Side-chain edits at the interface of a nanobody with SepF

The site studied on SepF, a cell division protein, here from an unclassified Methanobrevibacter, posed a mixed chemical problem. Its helices and strands set hydrophobic side chains among charged ones, so a binder had to cover nonpolar surface while accommodating charges of both signs. All structures and binding outcomes were predicted by a model, and none was measured experimentally.

Target sequence: MITPEQSFYEIVLIRPKTLDDINYMVDQILEEKNPIIVDLSFLEKESEANFKLAGDKIRQMRTKYGAQALLLTRSEDKNLIILSPRKVKLVNKG

Starting nanobody sequence: EVQLVESGGGLVQAGGSLRLSCVASGITISDDAMAWYRQPPGNERDWVATIGNGGPSYADSVKGRFTVSRDNAKNTLYLQMNSLEPEDTATYYCWDILGSIWGQGTLVTVSS

Computed backbone of the complex, before any changes:
Amino acid sequence: MITPEQSFYEIVLIRPKTLDDINYMVDQILEEKNPIIVDLSFLEKESEANFKLAGDKIRQMRTKYGAQALLLTRSEDKNLIILSPRKVKLVNKG
Amino acid sequence: EVQLVESGGGLVQAGGSLRLSCVASGITISDDAMAWYRQPPGNERDWVATIGNGGPSYADSVKGRFTVSRDNAKNTLYLQMNSLEPEDTATYYCWDILGSIWGQGTLVTVSS
């Protein structure tokens, strides 16, 4: 008896550096409906314009499309958040 | 509409203390990670402190001297700054880290 092939769920971690990376983040939430972990530290240090743009996109996804976001960790060299589409709930069990 | 309004800045002697406030409207700050940044004259904006669901975190340069907190009933973020040094001179901004909303800033000048 052959068992069914198991699939794996992947959650991508991305450290956006370019506008294309920001667009990828948005597409994962709005088009692909996948949660994504985002490290904003590069944009924060290297591109104020793109740092603000990424934040504006996150706010738009939260207010217009029901996306959720949680801060995972913040330090000098990490600024990690997790974003989820509306149907993937983020729950803080404390 | 969403607004963040900083206040509490001013001129203070080295070794002194100030408490900055950031009043939010149009969002509920208890739901978001909130942060303080500062921009020294002629320099880039630097992260100072963040408060989120896991508690506060601080830049190394301010640990032990600054405390971030929030009052959910007043929808207000605070930054208590103690043992101020001239290097703390900057315009201080609060920021909704998950919504990318900046306030207008409040100037802190620390004299030697």

Residues were numbered sequentially along each chain, not by an antibody scheme. Every edit was made in the binder, and each design was compared with the parent, the best design up to that point.

1. Glycine 99 in CDR3, whose backbone hydrogen-bonded to target Arg59, was changed to phenylalanine. The edit was predicted to be harmful. Phe99 kept that bond and lay against target Arg59 and Arg62, but binder Leu98 lost contact with target Ile81, and binder Trp102 with target Phe51. The ring may have gained exposed contacts at the expense of hydrophobic packing nearby.

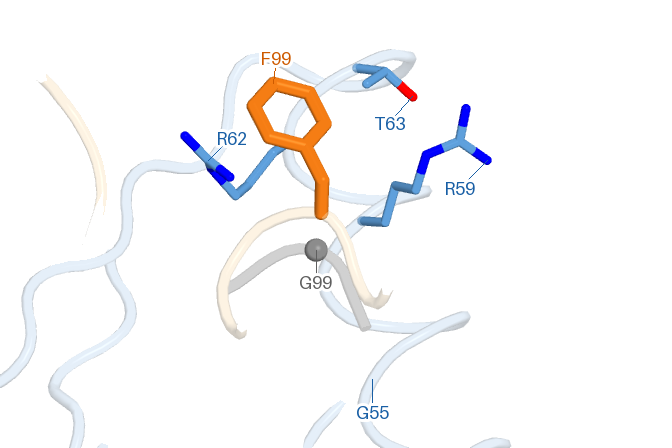
Glycine 99 to phenylalanine, with the old residue in gray, the new in orange, and target Gly55, Arg59, Arg62 and Thr63 in blue. Dashes in these pictures mark polar contacts in a single prediction; the text goes by what most predictions agree on, which may be fewer bonds.

2. Asparagine 53 in CDR2, which grazed target Leu70 and Asn92, was changed to arginine, and glycine 99, bonded to target Arg59, to tyrosine. This design was a poorer predicted binder. Both new side chains made only marginal contact, and the backbone bond disappeared. The same two hydrophobic contacts were lost as in design 1, suggesting that a ring at 99 again disturbed CDR3.

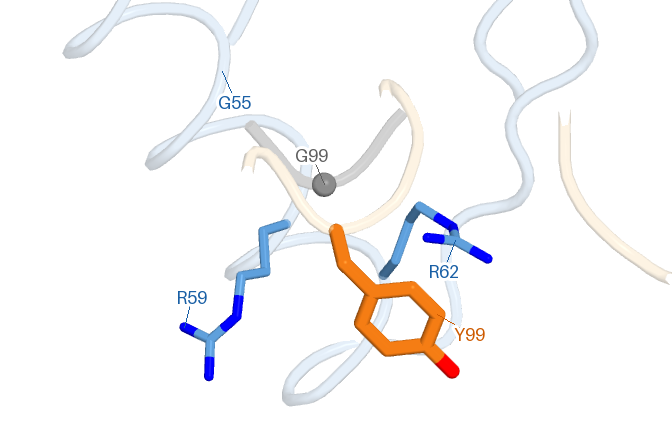
Glycine 99 to tyrosine, beside target Gly55, Arg59 and Arg62.

3. Serine 57 in CDR2, hydrogen-bonded to the backbone of target Arg74, was changed to aspartate, and isoleucine 101 in CDR3, resting on target Arg59, to leucine. Together the edits were predicted to be harmless, and the parent was retained. Asp57 replaced the hydrogen bond with packing against Arg74 but formed no salt bridge. Leu101 preserved the Arg59 contact, as might be expected of an isomer.

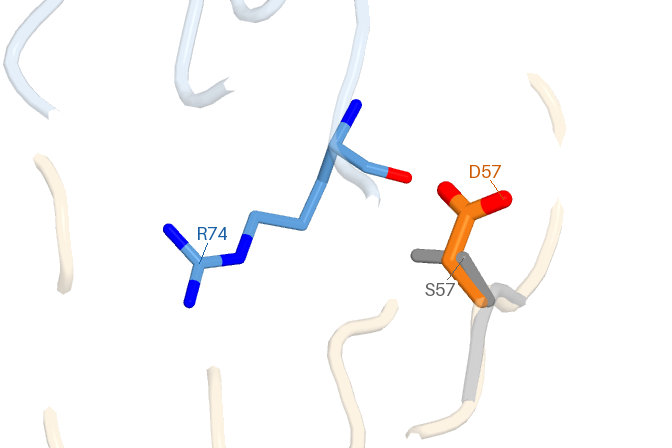
Serine 57 to aspartate, beside target Arg74.

4. Aspartate 32 in CDR1, salt-bridged to target Arg62, was changed to glutamate; asparagine 53, at the interface rim, to glutamine; and isoleucine 101, on target Arg59, to methionine. The result was a predicted gain and became the parent. Each new residue did much the same job as the old. Binder Asp60 gained packing on target Glu76, while binder Trp102 left target Phe51. These contacts did not explain the gain, and no single edit could be credited.

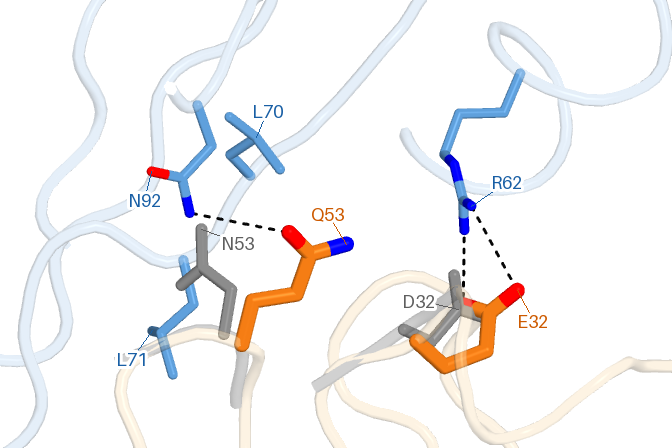
Aspartate 32 to glutamate and asparagine 53 to glutamine, with target Arg62, Leu70, Leu71 and Asn92.

5. Serine 57, bonded to target Arg74, was changed to leucine; glycine 99, now only skirting target Gly55, Arg59 and Arg62, to arginine; and serine 100 to asparagine. Ser100, in CDR3, had sat on target Gly55, hydrogen-bonding to Asp56 and the Lys52 backbone. The design ranked far worse. It could not be placed reliably on the target. Repulsion between binder Arg99 and the target arginines was one possible cause.

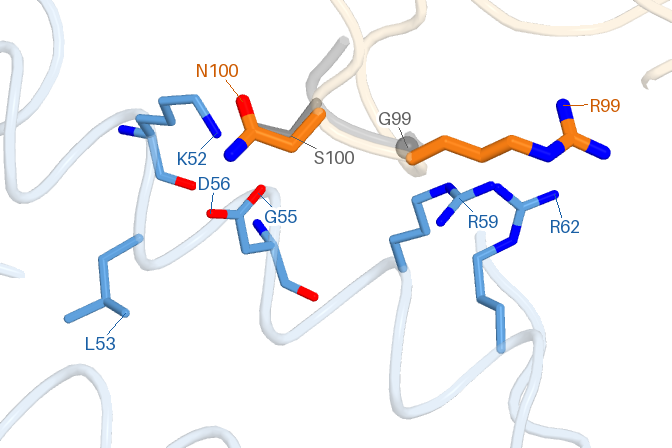
Serine 100 to asparagine and glycine 99 to arginine, laid onto the parent's pose near target Lys52, Gly55, Asp56, Arg59 and Arg62.

6. In CDR3, isoleucine 97, which touched target Leu71, was changed to leucine; glycine 99, near the target arginines, to arginine; and serine 100, bonded to target Lys52 and Asp56, to isoleucine. A large predicted loss followed. Leu97 kept its contact, and Ile100 traded hydrogen bonds for packing on target Leu40, Phe51 and Gly55. Arg99 lay close to target Arg62, supporting charge repulsion as a factor, though it was not tested alone.

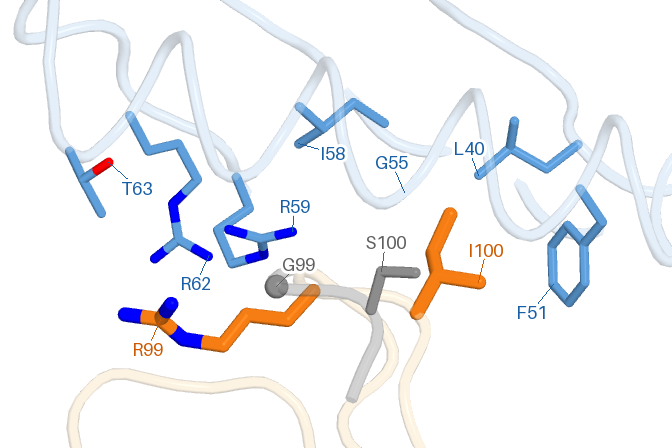
Serine 100 to isoleucine and glycine 99 to arginine, with target Leu40, Phe51, Gly55, Arg59 and Arg62.

7. Isoleucine 97, on target Leu71, was changed to serine; serine 100, bonded to target Lys52 and Asp56, to tyrosine; and methionine 101, on target Arg59, to glutamine. The design ranked about level with the parent, which was kept. Ser97 and Gln101 had no consistent partners, and Tyr100 only brushed Arg59. The contacts did not explain why so much could be shed, but none of these three parental side chains appeared indispensable.

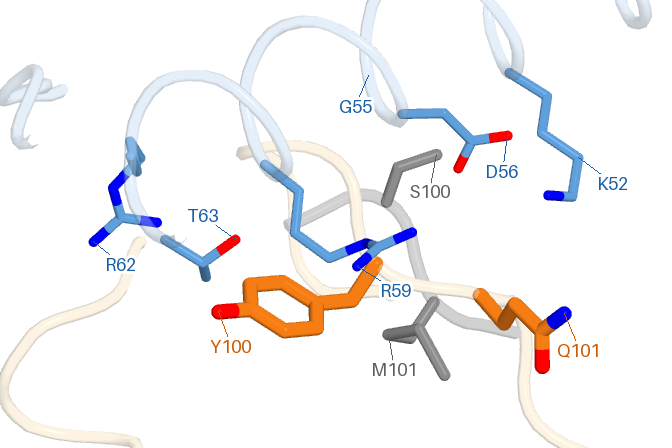
Serine 100 to tyrosine and methionine 101 to glutamine, near target Lys52, Asp56 and Arg59.

8. Leucine 98 in CDR3, which touched target Ala69 and made a backbone hydrogen bond to Arg62, was changed to phenylalanine. This lone edit was predicted to be helpful and was carried forward. Phe98 kept the bond and packed against target Arg62, Ala69, Leu70, Leu71 and Ile81, although binder Trp95 and Ile97 lost contacts. The broad ring probably filled this largely hydrophobic patch more completely than leucine had.

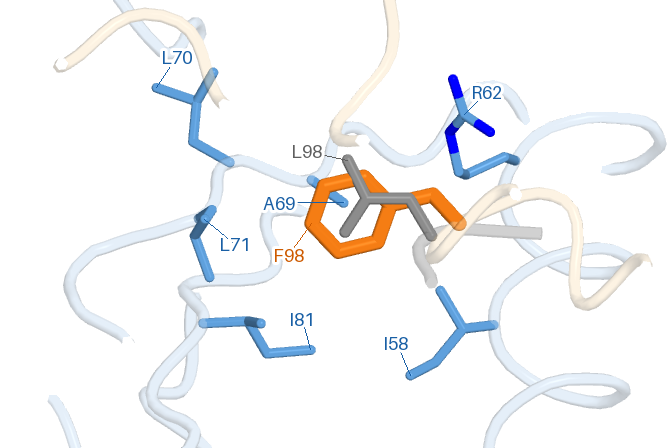
Leucine 98 to phenylalanine, among target Ile58, Arg62, Ala69, Leu70, Leu71 and Ile81.

9. Glycine 52 in CDR2, just within reach of target Leu71, was changed to serine, and phenylalanine 98, on the hydrophobic patch, to glutamate. The design was predicted to bind much more weakly. Ser52 packed on Leu71 and Glu98 formed a salt bridge with target Arg62, but the nonpolar contacts of position 98 with the strands vanished. An ion pair seemed a poor substitute for covering that surface.

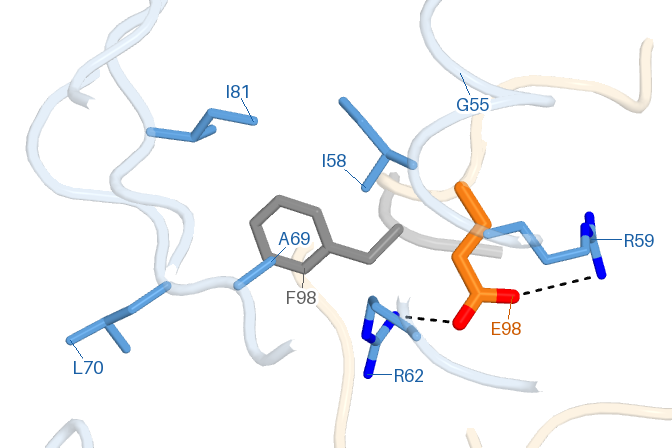
Phenylalanine 98 to glutamate, with target Arg62, Ala69, Leu70 and Ile81.

10. Alanine 33 in CDR1, against target Leu71, was changed to leucine, and serine 100, bonded to target Lys52 and Asp56, to glutamine. The pair was predicted to be very harmful. The binder shifted: Leu33 still touched Leu71, but Gln100 lost the hydrogen bonds, and binder Tyr37 and Thr50 left target Arg74. New salt bridges to target Arg59 did not compensate. Either larger side chain could have forced the movement.

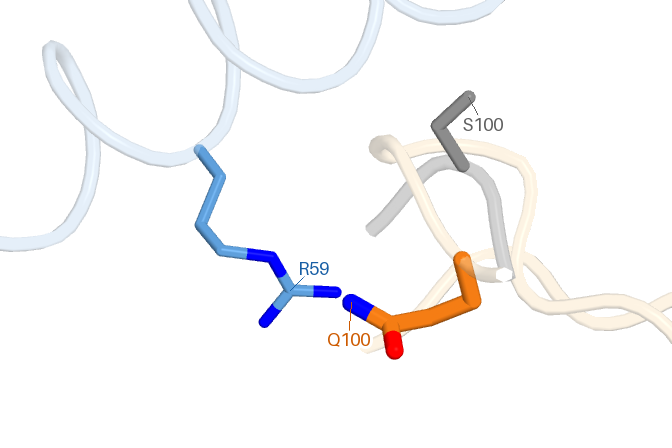
Serine 100 to glutamine, with the parent laid onto the new pose, beside target Arg59.

11. Glutamate 32, paired with target Arg62, was returned to aspartate; alanine 33, on target Leu71, was changed to proline; and serine 57, bonded to target Arg74, to aspartate. This design ranked worse. Asp32 and Pro33 kept their partners, but both position 57 and binder Tyr37 lost hydrogen bonds to Arg74. Since Asp57 had been tolerated in design 3, the shorter acid or the rigid proline may have contributed.

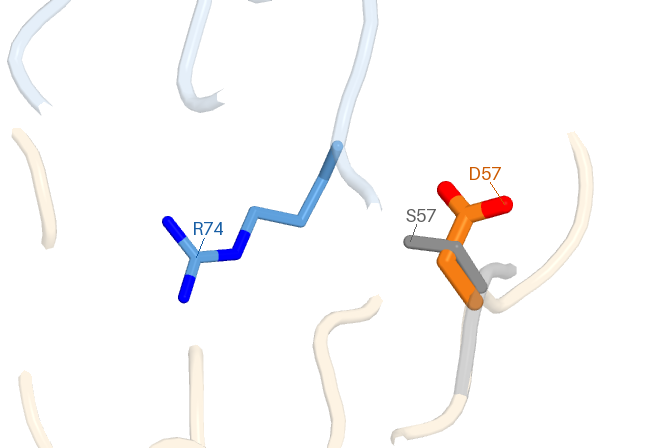
Serine 57 to aspartate, next to target Arg74.

12. Threonine 50 in CDR2, packed against target Arg74, was changed to isoleucine, and isoleucine 97, by now without a steady partner, to glutamate. The design was predicted to bind more tightly and became the parent. Ile50 reached target Leu71 as well as Arg74, Glu97 hydrogen-bonded to target Asn79, and binder Trp95 regained target Phe51. Added nonpolar cover and the new polar bond could each have helped.

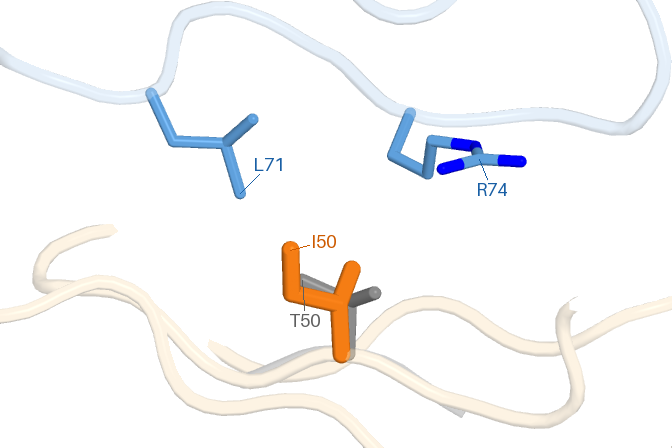
Threonine 50 to isoleucine, with target Leu71 and Arg74.

13. Aspartate 31 in CDR1, which grazed target Arg62, was changed to tyrosine, and serine 100, closely bonded to target Lys52 and Asp56, to asparagine. Predicted binding was essentially unchanged, and the parent stayed. Tyr31 remained peripheral, while Asn100 sat on target Gly55 and still bonded to Asp56 and the Lys52 backbone. This small polar substitute apparently sufficed, pointing to the other edits as the likelier trouble in design 5.

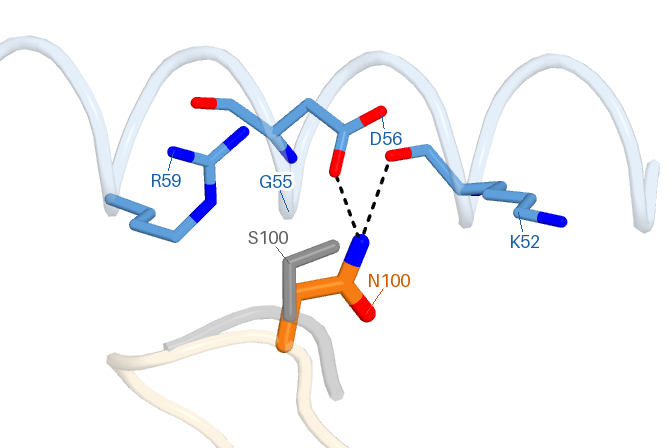
Serine 100 to asparagine, with target Lys52, Gly55, Asp56 and Arg59.

14. Serine 57, bonded to target Arg74, was changed to glutamate, and phenylalanine 98, on the hydrophobic patch, to valine. The outcome was a large predicted loss. No dependable pose emerged. Valine was probably too short to cover the patch, although an effect of Glu57 could not be excluded.

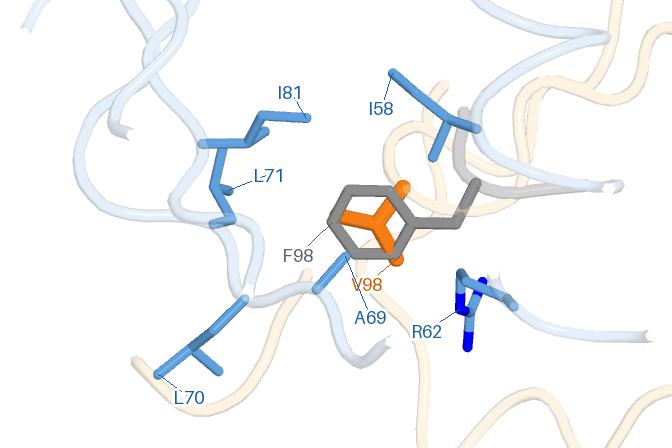
Phenylalanine 98 to valine, with target Arg62, Ala69, Leu70, Leu71 and Ile81.

15. Alanine 33, on target Leu71, was changed to methionine; glutamate 97, bonded to target Asn79, to proline; and phenylalanine 98, on the patch, back to leucine. The design was a far poorer predicted binder. Its placement was too uncertain to assign contacts. Earlier parents had docked with Leu98, so crowding by Met33 or a loop constrained by Pro97 probably added to the loss.

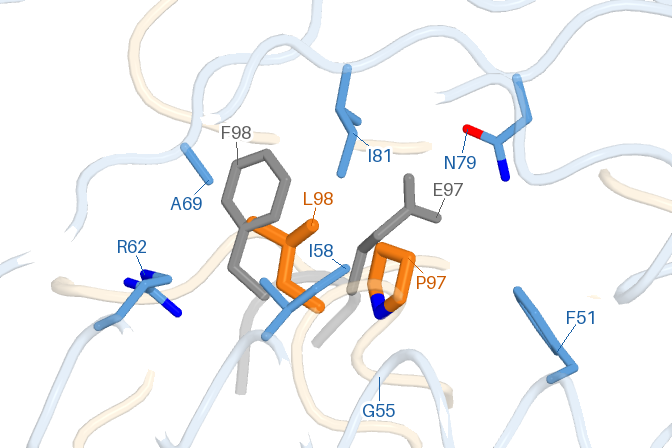
Phenylalanine 98 to leucine and glutamate 97 to proline, with target Arg62, Ala69, Asn79 and Ile81.

16. Serine 57, bonded to target Arg74, was changed to arginine, and serine 100, bonded to target Lys52 and Asp56, to lysine. The design ranked much worse. Arg57 hydrogen-bonded to target Thr73 and lay against Arg74, while Lys100 merely touched Asp56. Binder Phe98 lost its bond to target Arg62 and its contact with Leu71. The long cationic side chains may have unseated the binder from an already basic surface.

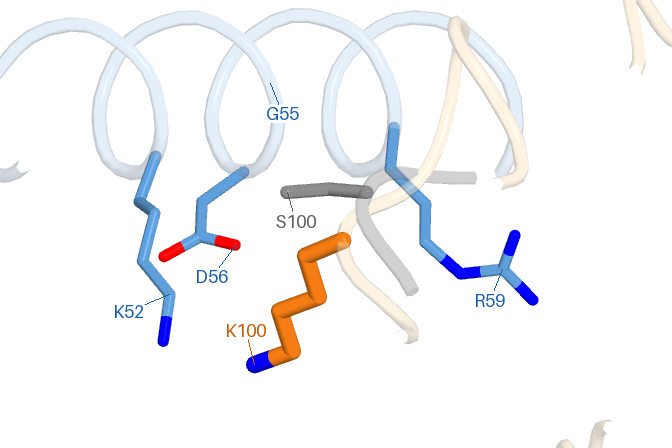
Serine 100 to lysine, with target Lys52, Gly55, Asp56 and Arg59.

Design 12, which accumulated the edits of designs 4, 8 and 12, was the best overall. It ranked far better than the start, and its interface was predicted with confidence.

Final nanobody sequence: EVQLVESGGGLVQAGGSLRLSCVASGITISDEAMAWYRQPPGNERDWVAIIGQGGPSYADSVKGRFTVSRDNAKNTLYLQMNSLEPEDTATYYCWDEFGSMWGQGTLVTVSS

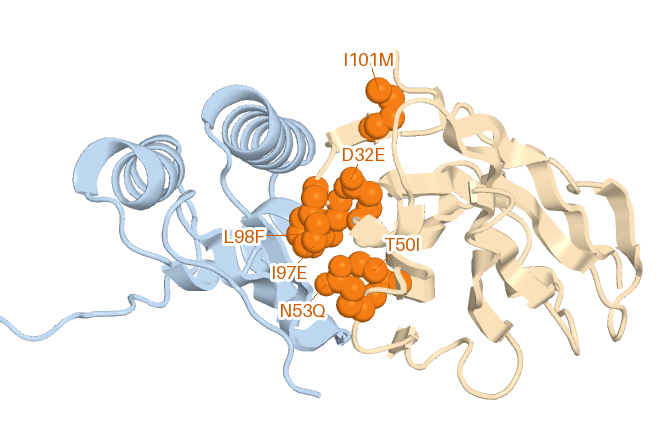
The final complex, with the target in pale blue, the binder in pale orange and side chains that differ from the start as orange spheres.

The predictions favored an aromatic ring at binder position 98, covering target Ala69, Leu70, Leu71 and Ile81; this was the only gain traced to a single edit. Around it they favored an acid at 32 for target Arg62, a small alanine at 33 against Leu71, and Ile50 together with Glu97, reaching target Leu71, Arg74 and Asn79. Small polar residues suited 57, at the Arg74 backbone, and 100, against the helix bearing target Lys52 and Asp56, although tyrosine at 100 was tolerated once. Binder Tyr37, Arg45, Trp47 and Trp95 also carried the interface but were never varied.

The predictions disfavored replacing Gly99 with a ring or arginine, and putting a short or charged residue at 98. Designs with a larger residue at 33, or with leucine, glutamate or arginine at 57, also ranked worse. Apart from phenylalanine at 99, these warnings rested on combined edits.